The starting design is a 65-residue helical minibinder set against a type III secretion effector protein from Pseudomonas.

Starting binder: SREERQKQLALVRRLQRETKDPEKARKAKAVEAQIIAFRGTNPHRHYLKLHEELAEAFGEEAFDQ

Target: MLKDNFNAFRAPGTSHVTQQSLQDMADRRLTGNEDRDQNILLARELLRRPEVLQAFDRSGGTGNLDGRITRKDLDAVLSSDNPLKYQSDKQIAEQMLKDFNALKGGFWKSSININDLHRMAALPLTGNPRQDSLIQLAREVTQRSSLLTQMDNFASQDNDGKIVKDALRWLSR

Helix 1 of the binder lies against F107 and W108 in a target loop. Helix 3 runs from that loop past target N101 and A102 toward M120 and L123, and the binder's tail reaches target N101, K104 and K165. All structures here are predicted, and every binding outcome is computed from their interfaces, not measured. Each trial edits the current lead, the best design so far.

## Trial 1: K49Q

Binder K49, on helix 3, only grazes target Q131. What does a neutral glutamine do here?

Result: The variant is predicted to bind better and becomes the current lead. Q49 forms a hydrogen bond with Q131, and this pairing of amides probably explains the gain.

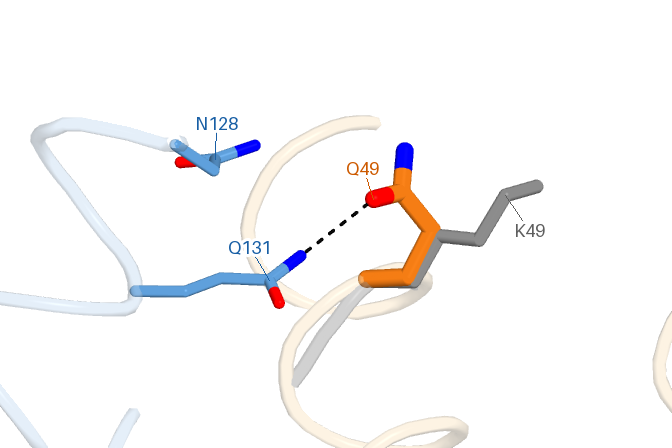
K49Q near target N128 and Q131, with the old side chain gray, the new one orange and target residues blue. Each close-up shows one of several predicted models, with close polar atoms joined by dashes; a bond that most other predictions lack is treated as absent in the text.

## Trial 2: K7D+H51N

Binder K7 on helix 1 rests on target W108, and H51 on helix 3 meets target N101 and A102. Can shorter polar residues take their places?

Result: Binding is far less likely, by the model. No reliable pose emerges, so the contacts cannot show which edit is responsible.

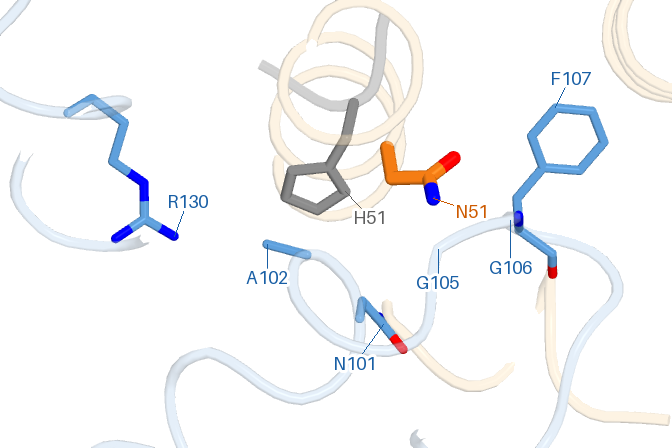
H51N beside target N101, A102 and F107.

## Trial 3: E52Y

Binder E52, on helix 3, lies against target R130. What happens when an aromatic ring replaces the acid?

Result: The design is predicted to bind worse. Y52 touches target A102 as well as R130, but hydrogen bonds from binder Q49 to target Q131 and binder E60 to target N101 disappear. The bulky ring may unsettle these polar contacts.

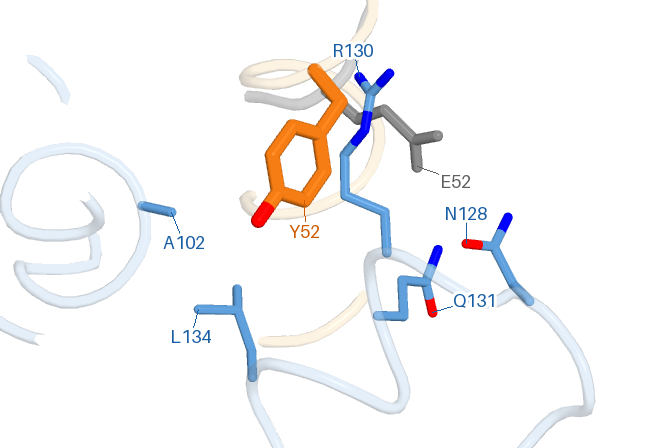
E52Y among target A102, R130 and Q131.

## Trial 4: K7R

Binder K7 leans on the ring of target W108. Does it matter which positively charged residue sits here?

Result: Arginine makes binding less likely, by the model. R7 still lies against W108, so the contacts do not explain the drop.

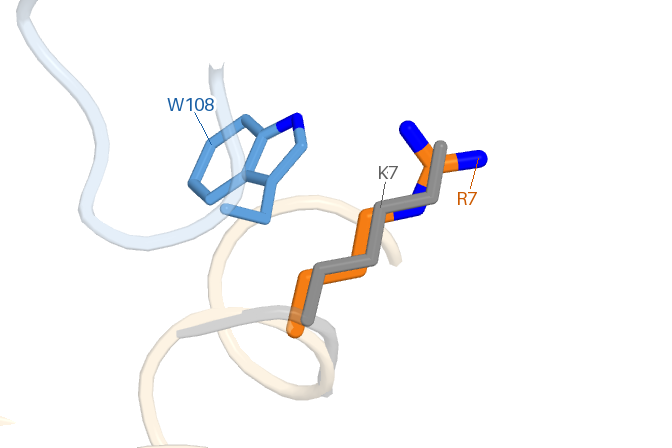
K7R next to target W108.

## Trial 5: N42W+E60L

Binder N42, in the loop before helix 3, brushes target L123, while E60 in the tail hydrogen-bonds to target N101. How do two hydrophobic replacements fare?

Result: Predicted binding is far worse, and the binder cannot be placed with confidence. Leucine's side chain cannot form hydrogen bonds and tryptophan may crowd the loop, so either edit could be the cause.

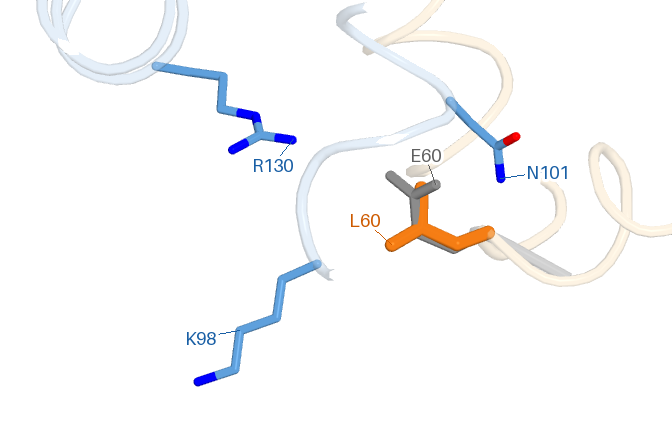
E60L near target K98, N101 and R130, with the variant laid onto the earlier design's pose.

## Trial 6: R45V

Binder R45, on helix 3, touches target L123 and hydrogen-bonds to Q131 and the backbone of P124. What follows from putting a small, branched valine here?

Result: This variant is less likely to bind, by the model. V45 hardly reaches L123 or Q131, and binder Q49 loses its hydrogen bond. Valine is probably too short for this patch.

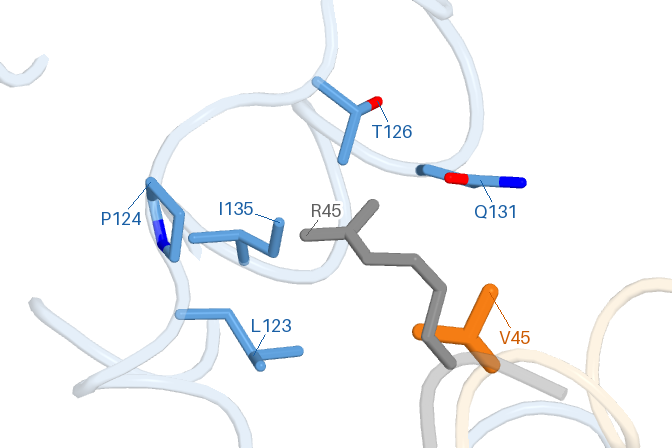
R45V facing target L123, P124 and Q131.

## Trial 7: L48F+Q49K

On helix 3, binder L48 sits against target M120 and Q131, and Q49 hydrogen-bonds to Q131. What if the first grows into a ring while the second returns to lysine?

Result: The pair is predicted to bind worse. F48 meets target A102, R130, Q131 and L134 but leaves M120, and K49 holds no steady contact. Undoing K49Q may account for the loss, leaving the effect of L48F uncertain.

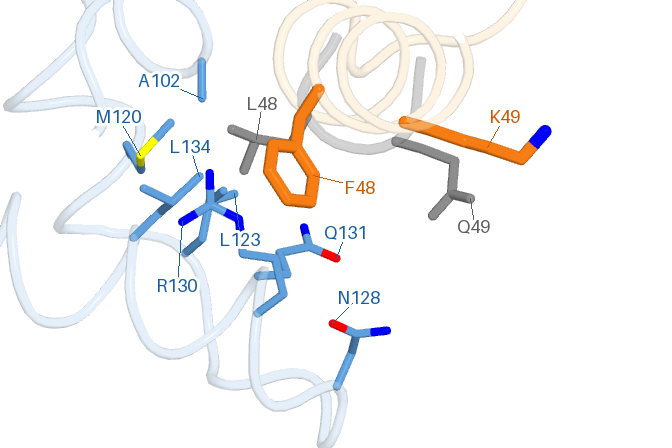
L48F+Q49K among target M120, R130, Q131 and L134.

## Trial 8: F63V

Binder F63, in the tail, nestles against target N101 and F107, and its backbone hydrogen-bonds to K104. Will a smaller hydrophobic residue serve?

Result: By the model, the design is far less likely to bind. It has no dependable pose, perhaps because valine cannot fill the space the ring occupies beside F107.

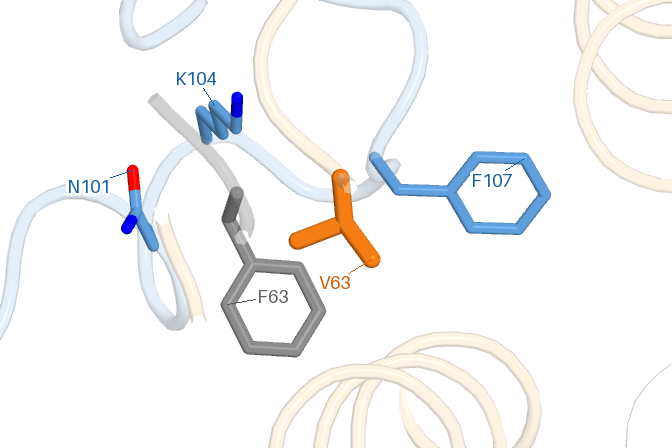
F63V beside target N101, K104 and F107.

## Trial 9: L11F

Binder L11, on helix 1, also contacts target F107. How does an aromatic side chain compare with leucine?

Result: Predicted binding is better, and L11F joins K49Q in the current lead. F11 keeps the same partner, and its flat ring plausibly offers F107 a broader surface.

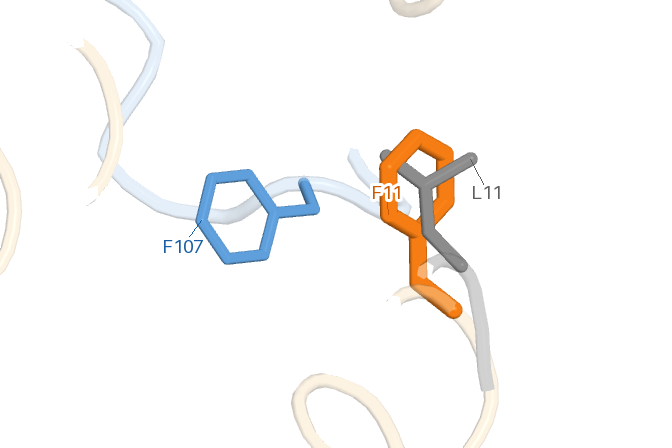
L11F next to target F107.

## Trial 10: H44N+Y47E

On helix 3, binder H44 touches target D116 and R119. Binder Y47 lies across target A102, G105, G106 and F107 and hydrogen-bonds to the N101 backbone. What comes of exchanging these rings for an amide and an acid?

Result: The variant is predicted to bind far worse, with no trustworthy pose. Removing the tyrosine's broad contact probably contributes, though this trial cannot separate the edits.

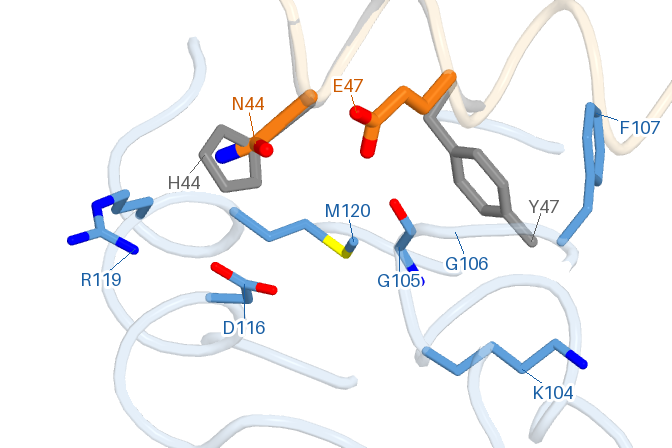
H44N+Y47E near target G105, F107, D116 and R119, with the variant laid onto the earlier design's pose.

## Trial 11: F63K

Binder F63 sets its ring against target N101 and F107. Can a long, charged lysine do that job?

Result: Binding becomes far less likely, by the model, and no pose is convincing. Together with F63V, this suggests that the site needs both bulk and hydrophobic character.

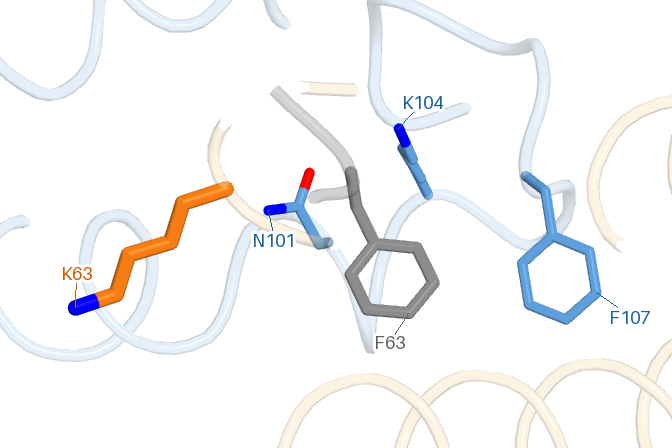
F63K near target N101, K104 and F107, with the variant laid onto the earlier design's pose.

## Trial 12: Q8D+Y47H

Binder Q8, on helix 1, touches target F107 and W108 and hydrogen-bonds to the F107 backbone. Binder Y47 spans the stretch from target N101 to F107. What do a short acid and a smaller ring do?

Result: Together they are predicted to bind far worse. D8 keeps the backbone bond but loses W108, while H47 stays on the loop but loses A102 and the bond to N101. Shorter reach at either position could be the reason.

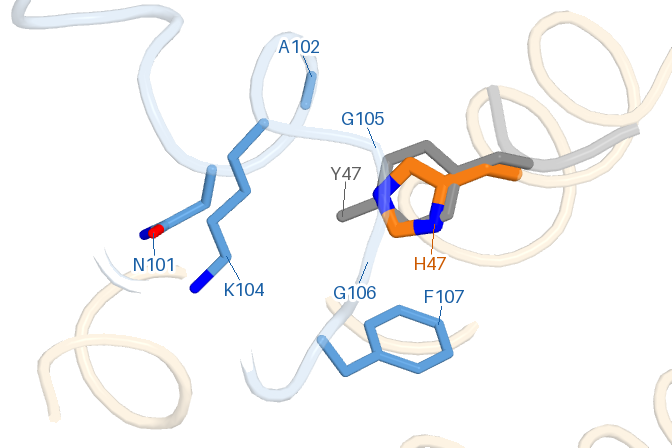
Y47H beside target N101, A102, G105, G106 and F107.

## Trial 13: F11V+I35F

Binder F11 rests on target F107, which I35 on helix 2 only skims. What if position 11 gives up its ring and position 35 gains one?

Result: The model rates this design far less likely to bind. V11 touches F107 and W108, F35 finds no lasting target contact, and binder Q49 loses its hydrogen bond. A smaller surface at position 11 would fit the L11F outcome, but F35 may also disturb the binder's own packing.

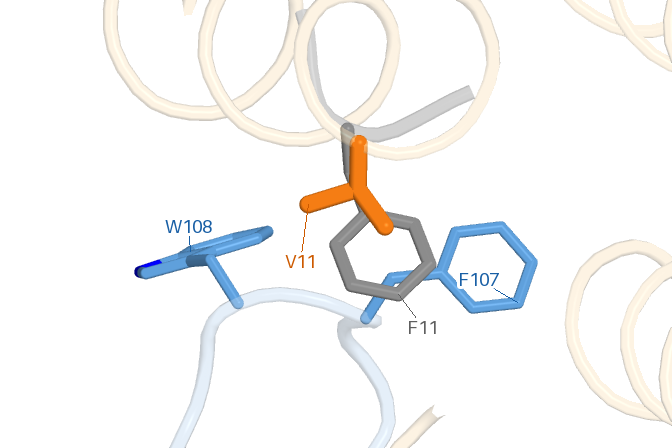
F11V facing target F107 and W108.

## Trial 14: H51K

Binder H51 sits against target N101 and A102. How does a flexible lysine fare in place of the ring?

Result: It is predicted to bind far worse, and the binder's placement is uncertain. One possibility is that a compact ring fits here while a positive charge sits poorly near target K104 and R130.

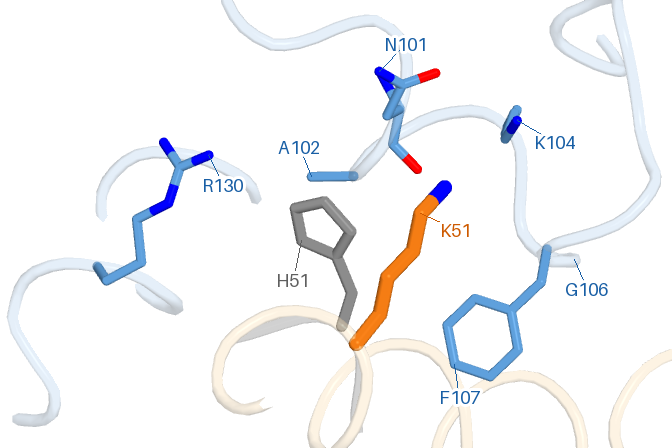
H51K near target N101, A102, K104 and R130, with the variant laid onto the earlier design's pose.

## Trial 15: R45P

Binder R45 reaches target L123, P124 and Q131 from near the start of helix 3. What does a rigid proline change?

Result: The design is less likely to bind, by the model. P45 keeps L123 but makes neither of arginine's hydrogen bonds, and binder L48 and Q49 lose their links to target M120 and Q131, respectively. Like valine, proline probably lacks reach.

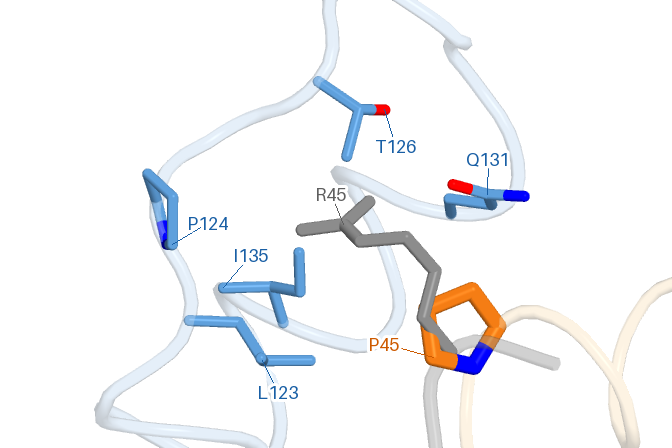
R45P facing target L123, P124 and Q131.

## Trial 16: H44I+R45L

Binder H44 contacts target D116 and R119, and R45 contacts target L123, P124 and Q131. What happens when both become aliphatic?

Result: This variant is predicted to bind better, and both edits enter the current lead. I44 lies against R119, M120 and L123, L45 meets L123, T126 and Q131, and binder L48 gains target A102 and L134. Wider hydrophobic contact seems to outweigh the hydrogen bonds lost at positions 45 and 49, although neither edit can be credited alone.

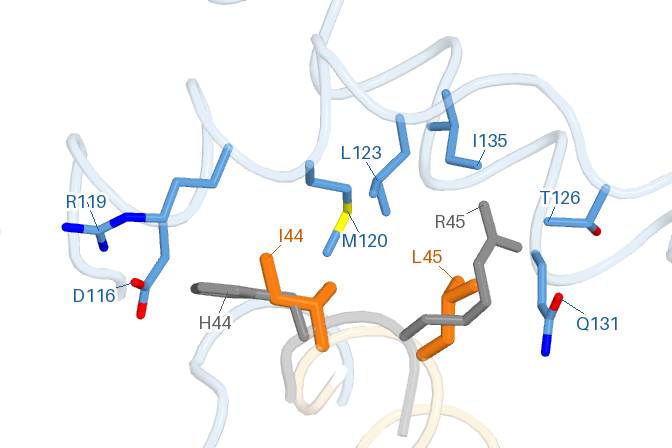
H44I+R45L among target R119, M120, L123, T126 and Q131.

## Trial 17: K7I+Q8K

Binder K7 and Q8 both touch target W108, and Q8 also hydrogen-bonds to the F107 backbone. What if position 7 turns hydrophobic and the positive charge moves to position 8?

Result: Predicted binding is far worse. I7 still meets W108 and K8 meets both rings, but the backbone bond is gone and binder V12 leaves F107. That bond may help seat helix 1, though K7I could share the blame.

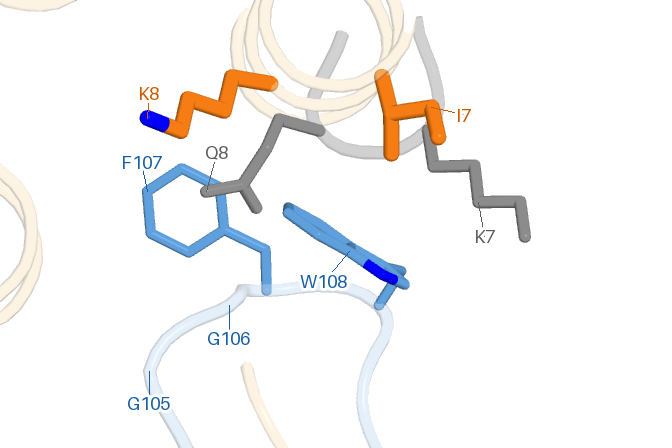
K7I+Q8K beside target F107 and W108.

## Trial 18: Y47E

Binder Y47 covers target A102 and G105 through F107 while bonding to the N101 backbone. How does glutamate fare as a single edit on the current lead?

Result: Binding is less likely, by the model. E47 only brushes G105 and F107. Salt bridges form from binder E4 to target K109 and binder E52 to target R130, but apparently do not make up for the tyrosine.

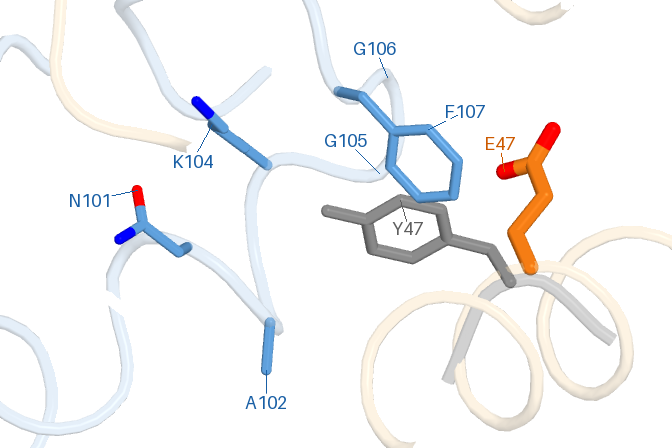
Y47E beside target N101, A102, G105 and F107.

## The overall best

The best design comes from trial 16 and carries L11F+H44I+R45L+K49Q. It is predicted to bind far better than the start, and its interface is modelled with confidence.

Final binder: SREERQKQLAFVRRLQRETKDPEKARKAKAVEAQIIAFRGTNPILHYLQLHEELAEAFGEEAFDQ

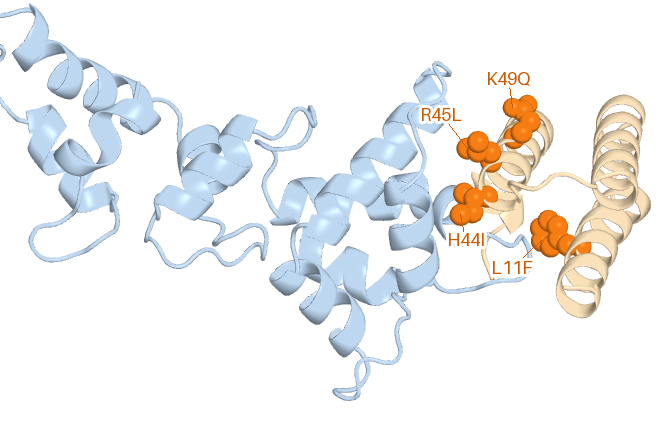
The whole final complex, with the target pale blue, the binder pale orange and the side chains that differ from the start as orange spheres.

## What this target wants

The predictions favor aromatic rings around target F107, supplied by binder F11, Y47 and F63, with V12 and L54 alongside. They also favor side chains that can hydrogen-bond to the target's backbone, as binder Q8 does at F107 and Y47 at N101. Lysine at binder position 7, against target W108, and histidine at 51, against target N101 and A102, each outperform the single replacement tried.

On the patch around target M120 and L123, the model prefers sizeable aliphatic residues, namely binder I44 and L45 as a pair, next to L48. Glutamine is favored over lysine at position 49, although its hydrogen bond is absent from the final complex.

The predictions argue against giving up the rings at binder positions 47, 51 and 63, shortening position 45 to valine or proline, and placing tyrosine at 52. Replacing binder Q8 or E60 also looks risky, though that evidence comes only from paired edits.